# Mutating a minibinder against a Bacillus site-specific integrase

Target, a Bacillus site-specific integrase (possibly one domain of it): MQYKRGWIKSDDEVREYANNDIELSNKGAYSNLMTQLNKLARHSKGISVHKSMPQYYHHMHLFCLFLADYFNLKTLVNIHDKHIVQYVIERQDEGKSASTIKNDLAAIRYFHDQIPNSRYRISSNQNLKEKYPEFELERTVWWSKSPGNRI

Starting binder, 71 residues: SIKAKFRLAHEVRQFLKRLLREFKKIVGEDGDKKLINAFKRILRNILKAAYRAIFKKGNKDDGDGDDDDDD

Folding the sequences together gives this model.
Amino acid sequence: MQYKRGWIKSDDEVREYANNDIELSNKGAYSNLMTQLNKLARHSKGISVHKSMPQYYHHMHLFCLFLADYFNLKTLVNIHDKHIVQYVIERQDEGKSASTIKNDLAAIRYFHDQIPNSRYRISSNQNLKEKYPEFELERTVWWSKSPGNRI
Amino acid sequence: SIKAKFRLAHEVRQFLKRLLREFKKIVGEDGDKKLINAFKRILRNILKAAYRAIFKKGNKDDGDGDDDDDD
Repeated sequence: MQYKRGWIKSDDEVREYANNDIELSNKGAYSNLMTQLNKLARHSKGISVHKSMPQYYHHMHLFCLFLADYFNLKTLVNIHDKHIVQYVIERQDEGKSASTIKNDLAAIRYFHDQIPNSRYRISSNQNLKEKYPEFELERTVWWSKSPGNRI
Repeated sequence: SIKAKFRLAHEVRQFLKRLLREFKKIVGEDGDKKLINAFKRILRNILKAAYRAIFKKGNKDDGDGDDDDDD
């Protein structure tokens, strides 16, 4: 059953990724996070396994790299608002579009909602804007609707 | 406080962006891309170390009750 989701990295693939990424400084934290992510991804539901879920997995994989390197985070259980905000800032600095960052956050929230015994609740995009106004997050990250939804 | 940590992280990030911008001016638009990429890697490692220091456990000056990130 789990091998039907071929887009999930195996343990060997995780190790090879960590060894080949010259910018990844905390390989152990990355491996721990990926073990946890892969457990979630094998059993995730509610979106297309063949289309949306691989895209969400990719976005979450990038977030795990960031968590490992910038925060030494070893468990998805400890994800919290500070990690989300700093990741958005990093992605903006990389030149990613607001649409891409919105998809990053959707993927992160999708997997975070499935973490058993998560220590923190993650604030909505609107609440993050209100809580951390000193950040220059792009407008579309803060809004819950496009203008077209009002028609 | 957590807001003070975010502000400090922002200031470090802005400083490193300025350093990269000035380095690119010195090297020029046709400068050695390997040298620019190596400098980017150094600055990224500095930023990672700064984030780890700013958000490390044991900082008790926060008023928001942050838990240890490292478990």

The binder starts with two helices against the target. Helix 1 meets target Lys82, Val85, Ile89, Glu90, Asp93 and Tyr132, while helix 2 covers target Glu23, Asp69, Tyr70, Phe71 and Gln86. An acidic binder tail reaches target Lys82 and Arg119.

All structures and binding outcomes here come from computation, not experiment. Mutations are always in the binder, and each trial builds on the running best.

## Trial 1: D69E

Binder Asp69, in the tail, forms a salt bridge with target Lys82. Predicted engagement of the target by the D69E variant wanes. No reliable pose emerges, and since glutamate keeps the charge, its extra length may be the difficulty. The starting design remains the running best.

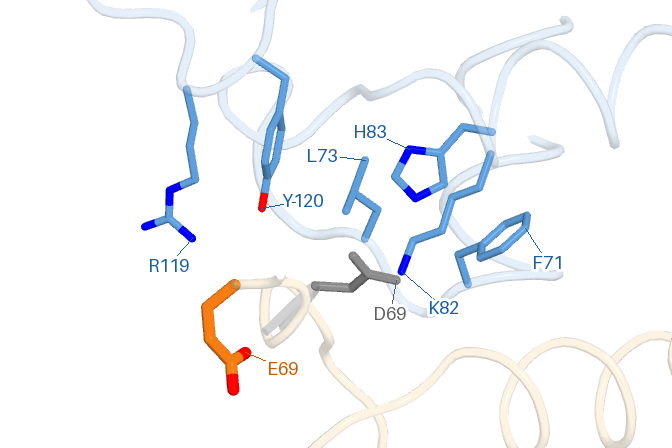
D69E overlaid on the earlier pose near target Lys82 and Arg119, with the old side chain gray, the new one orange and target residues blue. Here and below, any dashes link polar atoms that lie close in one sampled model; the text counts only contacts that most of the models share.

## Trial 2: F6I

Binder Phe6, on helix 1, rests against target Lys82, Val85, Gln86, Tyr132 and Phe135. The F6I variant is predicted to bind more strongly. Ile6 keeps only Lys82, Val85 and Tyr132, while binder His10 gains contact with target Glu134. A smaller hydrophobic side chain may let the helix settle better. F6I is carried forward.

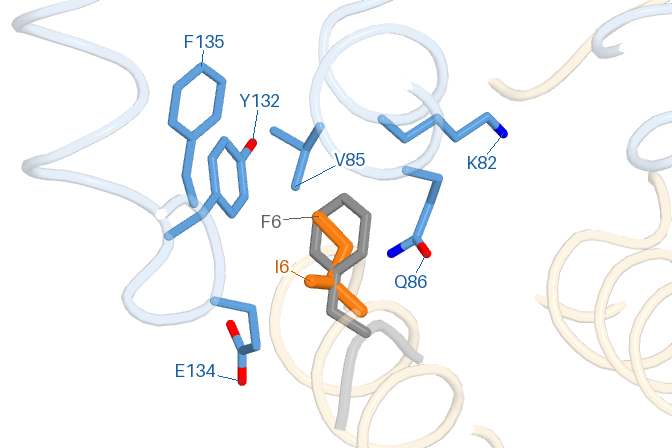
F6I beside target Lys82, Val85, Tyr132 and Phe135.

## Trial 3: K40R

Binder Lys40, on helix 2, grazes target Gly148, Arg150 and Ile151. In the model, K40R appears to impair binding severely. The variant cannot be placed with confidence, and such light contacts do not explain why. Lys40 stays.

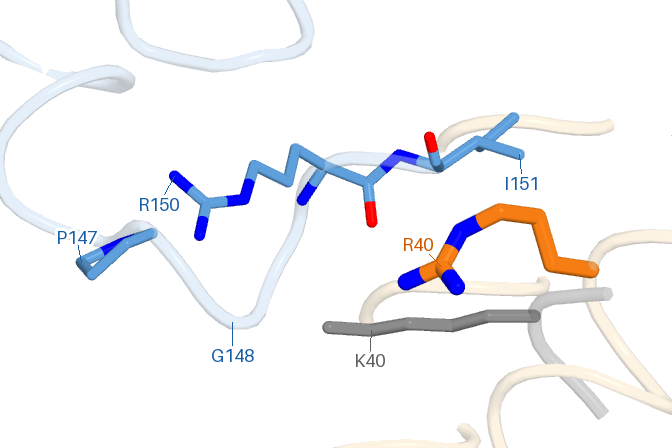
K40R overlaid on the earlier pose near target Gly148, Arg150 and Ile151.

## Trial 4: L20R and K48H

Binder Leu20, on helix 1, touches target Asn149. Binder Lys48, on helix 2, lies against target Asp69 and Tyr70, forming a salt bridge with Asp69 and a hydrogen bond to the Glu23 backbone. After L20R and K48H, the binder is expected to hold the target far more loosely than the running best does. Its pose is uncertain. Histidine is short and mostly neutral, so it probably forfeits the salt bridge, but L20R could also contribute. Neither is kept.

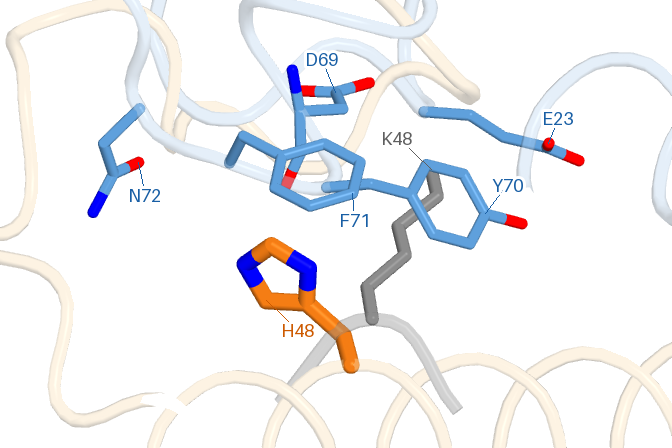
K48H overlaid on the earlier pose near target Glu23, Asp69 and Tyr70.

## Trial 5: K48Y

Binder Lys48, with its links to target Glu23, Asp69 and Tyr70, now changes alone. The K48Y binder is predicted to bind much more weakly than the running best, with no dependable pose. An uncharged ring probably cannot replace a flexible amine between an acid and a backbone carbonyl. Lys48 stays.

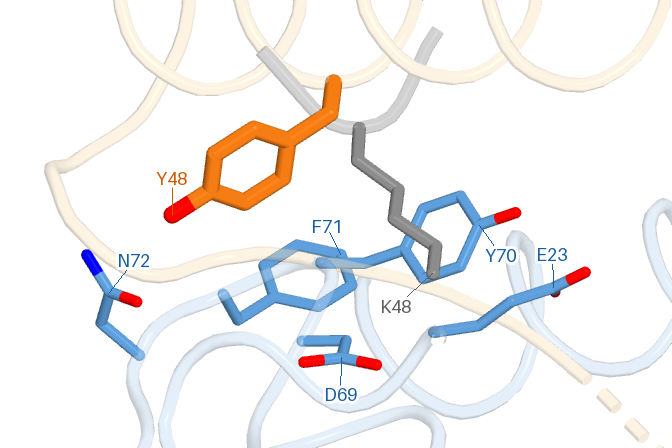
K48Y overlaid on the earlier pose near target Glu23, Asp69 and Tyr70.

## Trial 6: I2G and A9D

On helix 1, binder Ile2 leans on target Lys82, and binder Ala9 brushes target Gln86. Against the running best, the pair is computed to be far weaker. No clear pose results. Glycine removes packing and can loosen a helix, while aspartate puts a charge at the interface, so either could be responsible. Both are dropped.

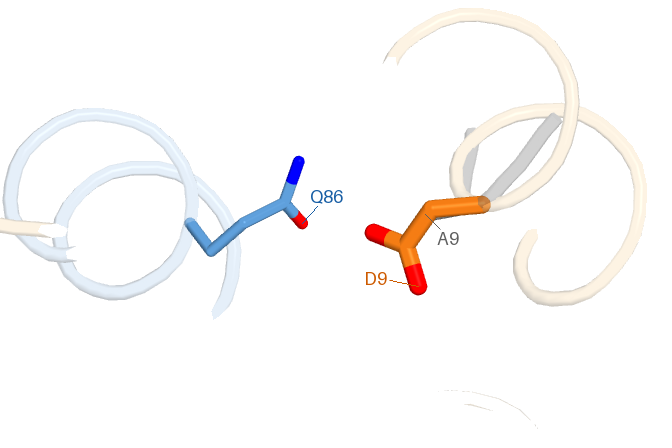
A9D overlaid on the earlier pose beside target Gln86.

## Trial 7: K17R and D67N

Binder Lys17, on helix 1, forms a salt bridge with target Asp93 and touches Ile151. In the tail, binder Asp67 now pairs with target Lys82. Modelled engagement by the double variant falls sharply, and its placement is unreliable. D67N removes a charge and K17R enlarges a charged group, but this trial cannot separate their effects. Neither is kept.

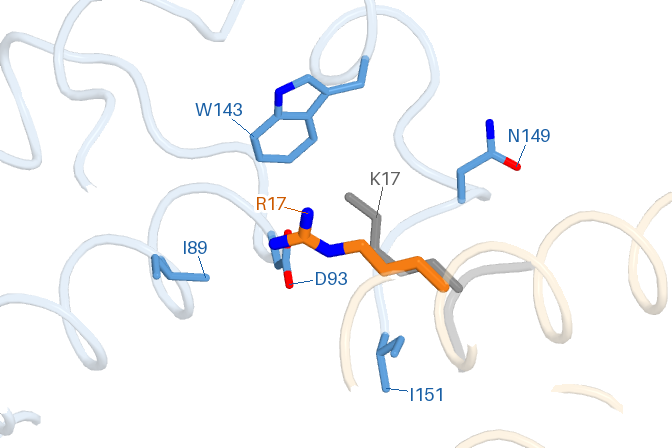
K17R overlaid on the earlier pose near target Asp93 and Ile151.

## Trial 8: I6Q and K48R

Binder Ile6 sits against target Lys82, Val85 and Tyr132, and binder Lys48 links target Asp69 with the Glu23 backbone. The I6Q/K48R variant is predicted to bind much less strongly, without a convincing pose. Glutamine may be too polar for its patch, or arginine may alter the bonding geometry despite keeping the charge. The running best stands.

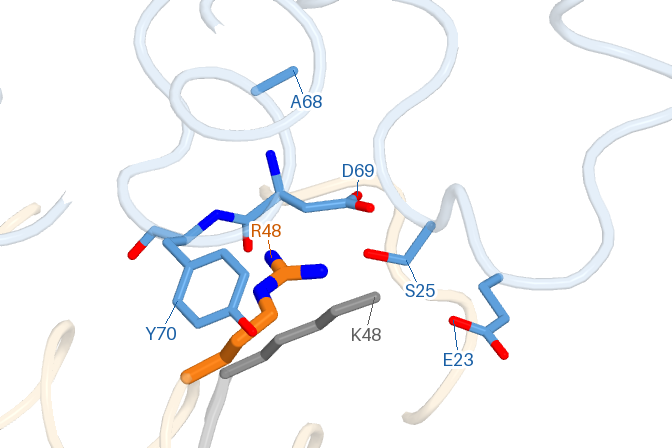
K48R overlaid on the earlier pose near target Glu23, Asp69 and Tyr70.

## Trial 9: F55S and D70N

Binder Phe55, on helix 2, nestles against target Phe71, Lys82 and Gln86. Binder Asp70, in the tail, touches target Lys74. Modelled together, F55S and D70N appear to impair binding greatly. The pose is unresolved. Losing the aromatic ring is a plausible cause, though so is losing an acid beside a lysine. Both are dropped.

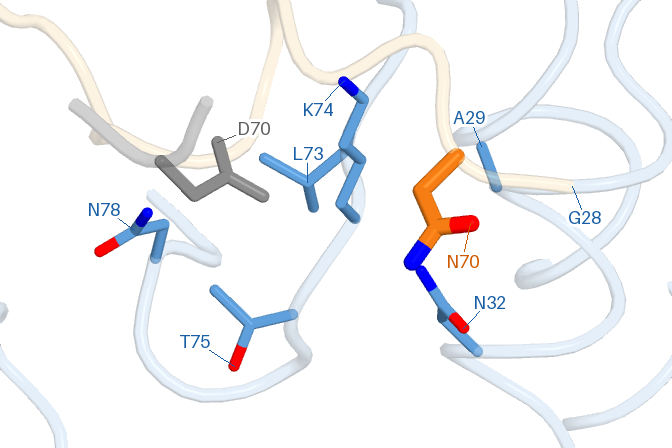
D70N overlaid on the earlier pose near target Leu73, Lys74 and Asn78.

## Trial 10: I6V and R13W

Binder Ile6 contacts target Lys82, Val85 and Tyr132. Binder Arg13, also on helix 1, lies along target Ile89 and forms salt bridges with Glu90 and Asp93. After I6V and R13W, the expected hold is far looser than that of the running best, and no trustworthy pose appears. Tryptophan cannot pair with the acids, and valine offers less packing surface, so both may matter. Neither is kept.

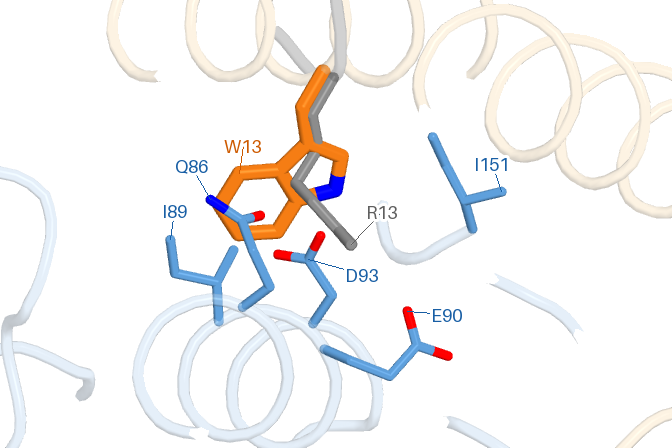
R13W overlaid on the earlier pose near target Ile89, Glu90 and Asp93.

## Trial 11: R13L and D69Y

Binder Arg13 bridges target Glu90 and Asp93, while binder Asp69 now only skims target Asn78. With R13L and D69Y, the binder is predicted to bind much more weakly than the running best. It has no settled pose. Both Arg13 replacements remove its charge, which suggests a shared cause, although neither is tested alone. The pair is dropped.

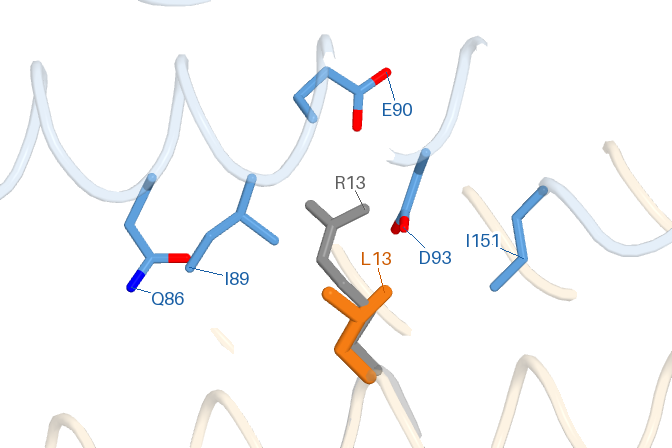
R13L overlaid on the earlier pose near target Ile89, Glu90 and Asp93.

## Trial 12: R52H

Binder Arg52, on helix 2, hydrogen-bonds to target Ser25 and the Asp69 backbone, forms a salt bridge with that aspartate and touches Asn72. Against the running best, R52H is computed to be far weaker, with its placement in doubt. Histidine probably lacks the reach and charge to sustain this network. Arg52 stays.

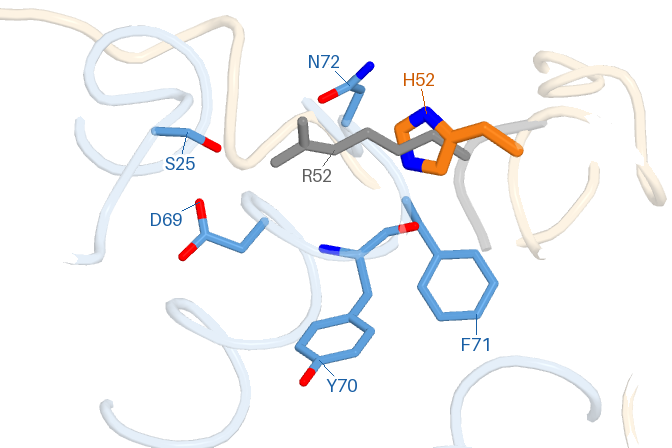
R52H overlaid on the earlier pose near target Ser25, Asp69 and Asn72.

## Trial 13: L16F and D69E

Binder Leu16, on helix 1, has marginal contact with target Ile151, as binder Asp69 does with target Asn78. Predicted engagement by the L16F/D69E variant drops steeply. No reliable pose emerges, and these contacts do not explain the loss. D69E was unfavorable alone in the starting design, but its share here is unknown. Neither is kept.

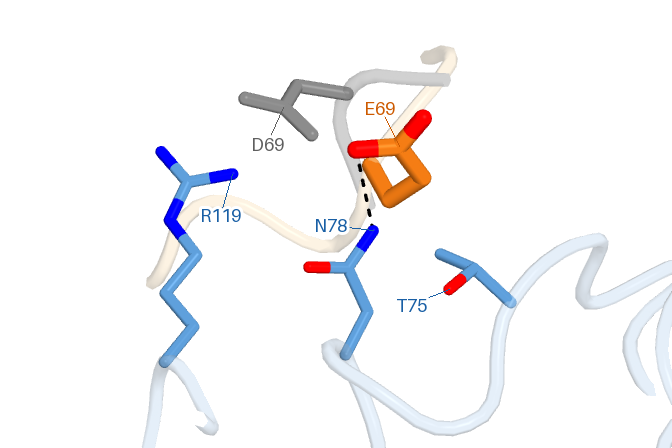
D69E near target Thr75, Asn78 and Arg119.

## Trial 14: Y51S

Binder Tyr51, on helix 2, lies against target Tyr70, Phe71 and Gln86 and hydrogen-bonds to Gln86. The Y51S variant is expected to bind much less strongly, and it cannot be placed with confidence. Serine retains a hydroxyl but is probably too short to reach the glutamine or cover the aromatic patch. Tyr51 stays.

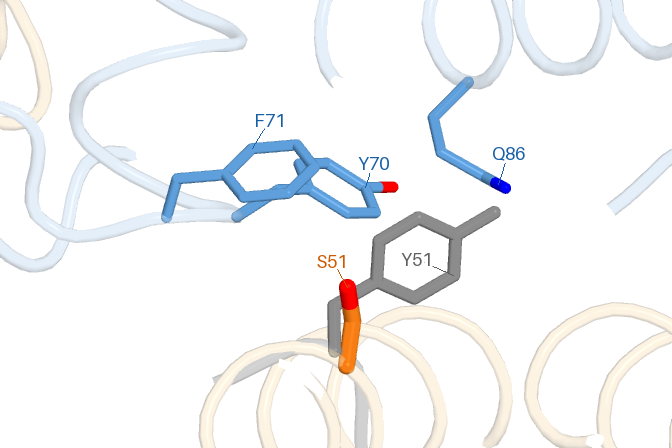
Y51S overlaid on the earlier pose near target Tyr70, Phe71 and Gln86.

## Trial 15: K17R

Binder Lys17, which contacts target Asp93 and Ile151, now changes alone. As modelled, K17R appears to impair binding severely, leaving the pose uncertain. This mutation could therefore account for trial 7 without D67N. The charge is unchanged, so arginine's broader tip may fit poorly here. Lys17 stays.

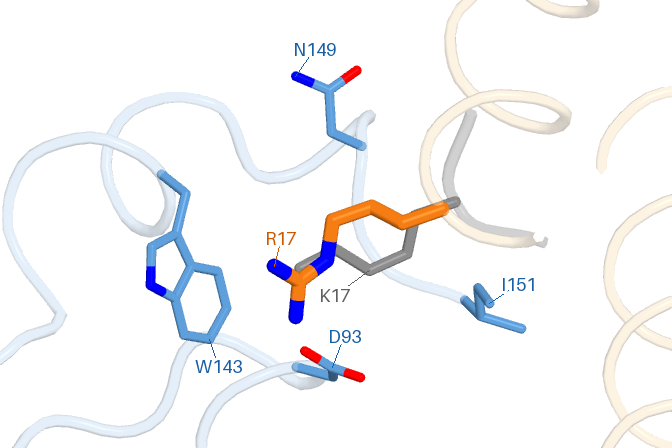
K17R overlaid on the earlier pose near target Asp93, Trp143 and Ile151.

## Trial 16: R44Y

Binder Arg44, on helix 2, forms a salt bridge with target Glu23. After R44Y, the binder is predicted to hold the target more loosely than the running best does. Tyr44 only grazes target Tyr70 and Glu90. Binder Lys3 gains a hydrogen bond to the target Lys131 backbone, and binder Ile6 and His10 reach target Phe135, while His10 leaves Glu134. These gains apparently do not offset the lost charge pair. Arg44 stays.

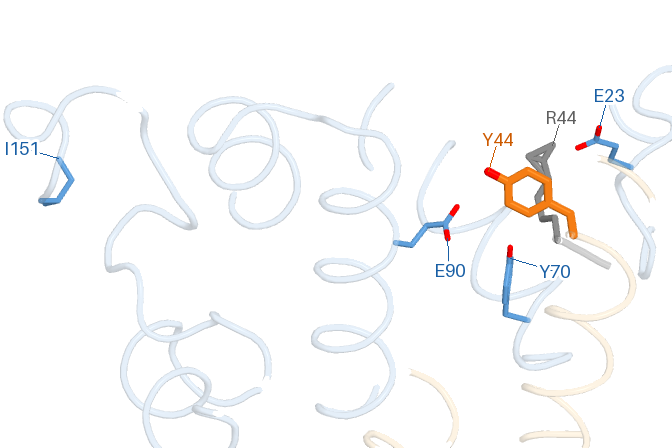
R44Y among target Glu23, Tyr70, Glu90 and Ile151.

## Trial 17: Y51L

Binder Tyr51 contacts target Tyr70, Phe71 and Gln86, with a hydrogen bond to the last. The Y51L binder is computed to bind more weakly than the running best. Leu51 keeps only Tyr70. Elsewhere, binder Arg13 hydrogen-bonds to target Gln86, binder Arg44 meets target Tyr70, and binder Asp64 pairs with target Lys82. The loss is milder than with serine, suggesting that hydrophobic bulk does part of tyrosine's job. Tyr51 stays.

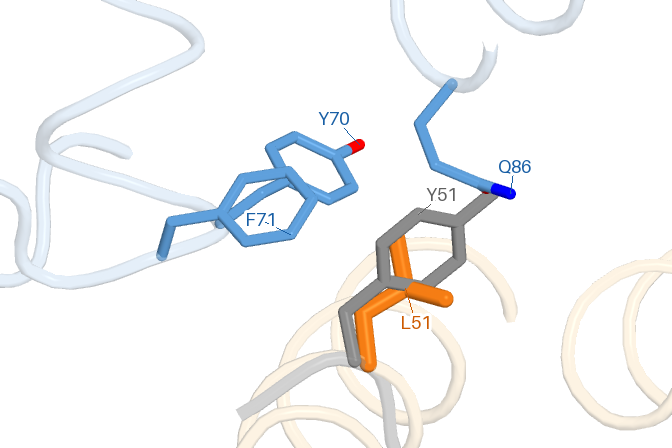
Y51L beside target Tyr70, Phe71 and Gln86.

## Trial 18: K48R and F55M

Binder Lys48 engages target Glu23, Asp69 and Tyr70, and binder Phe55 meets target Phe71, Lys82 and Gln86. Against the running best, the pair is predicted to be far weaker, with no dependable pose. Charge and hydrophobicity are both conserved, which suggests that shape matters at one or both positions. Neither is kept.

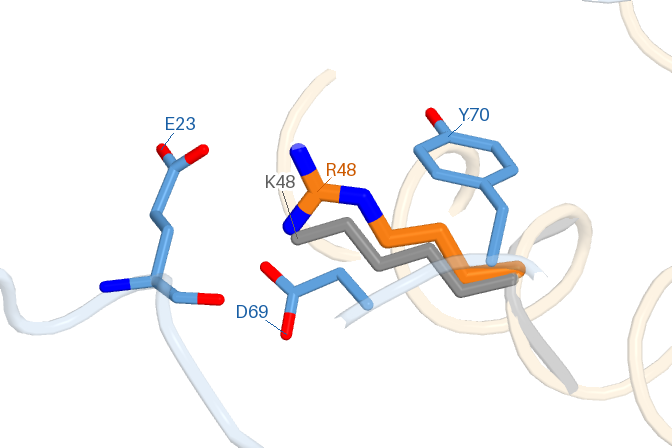
K48R overlaid on the earlier pose near target Glu23, Asp69 and Tyr70.

## Trial 19: H10Y and D66E

Binder His10, on helix 1, rests on target Glu134. Binder Asp66, in the tail, makes a backbone hydrogen bond to target Tyr120. Predicted engagement by the H10Y/D66E variant intensifies greatly. Tyr10 stays against Glu134, while Glu66 loses the hydrogen bond and only brushes target Arg119. Binder Arg44 trades target Glu23 for a salt bridge with Glu90 and a hydrogen bond to Tyr70. The larger ring or this rearrangement may help, but neither mutation can be credited alone. Both are carried forward.

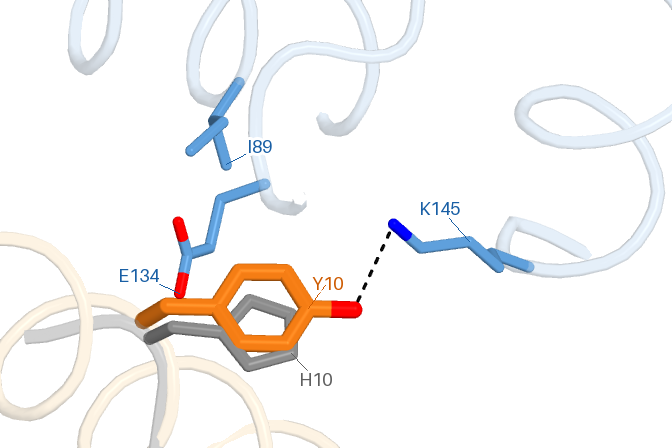
H10Y near target Ile89, Glu134 and Lys145.

## The resulting design

The overall best carries F6I, H10Y and D66E. It is predicted to bind far better than the starting design, and its interface is modelled with confidence.

Final binder: SIKAKIRLAYEVRQFLKRLLREFKKIVGEDGDKKLINAFKRILRNILKAAYRAIFKKGNKDDGDGEDDDDD

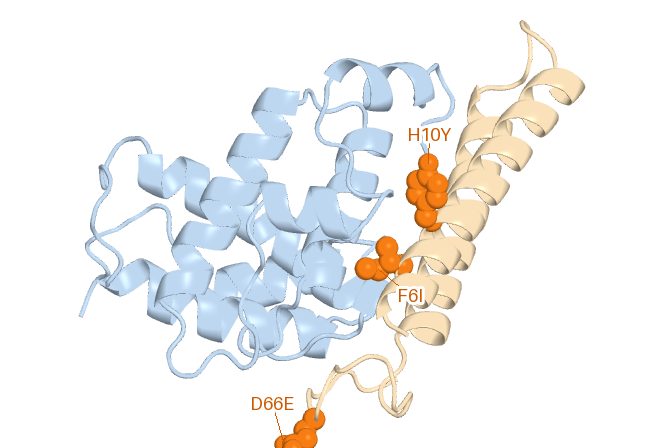
The whole final complex, with the target pale blue, the binder pale orange and side chains that differ from the start as orange spheres.

## What this target wants from a binder

The predictions favor positive side chains facing the target's acids. Binder Arg13 pairs with target Glu90 and Asp93, binder Lys17 with Asp93, binder Arg44 with Glu90, and binder Lys48 with Asp69. Binder Arg52 ends up hydrogen-bonded to target Asn72. Single mutations support keeping Lys17, Arg44, Lys48 and Arg52, while the case for Arg13 rests on double mutations.

Over target Tyr70, Phe71 and Gln86, the models favor aromatic rings: tyrosine at binder position 51, where it also forms a hydrogen bond, and, less certainly, phenylalanine at 55. Near target Lys82 and Tyr132, they prefer isoleucine to phenylalanine at binder position 6. Binder Tyr10 against target Glu134 is favored in combination with Glu66. The binder's tail supplies acids for target Lys74 and Lys82, though its contacts shift between designs.

The predictions argue against shrinking the aromatic residues of helix 2 or removing the positive charges that face target acids. Conservative swaps also need caution, since arginine in place of binder Lys17 or Lys40 sharply weakens predicted binding despite keeping the charge.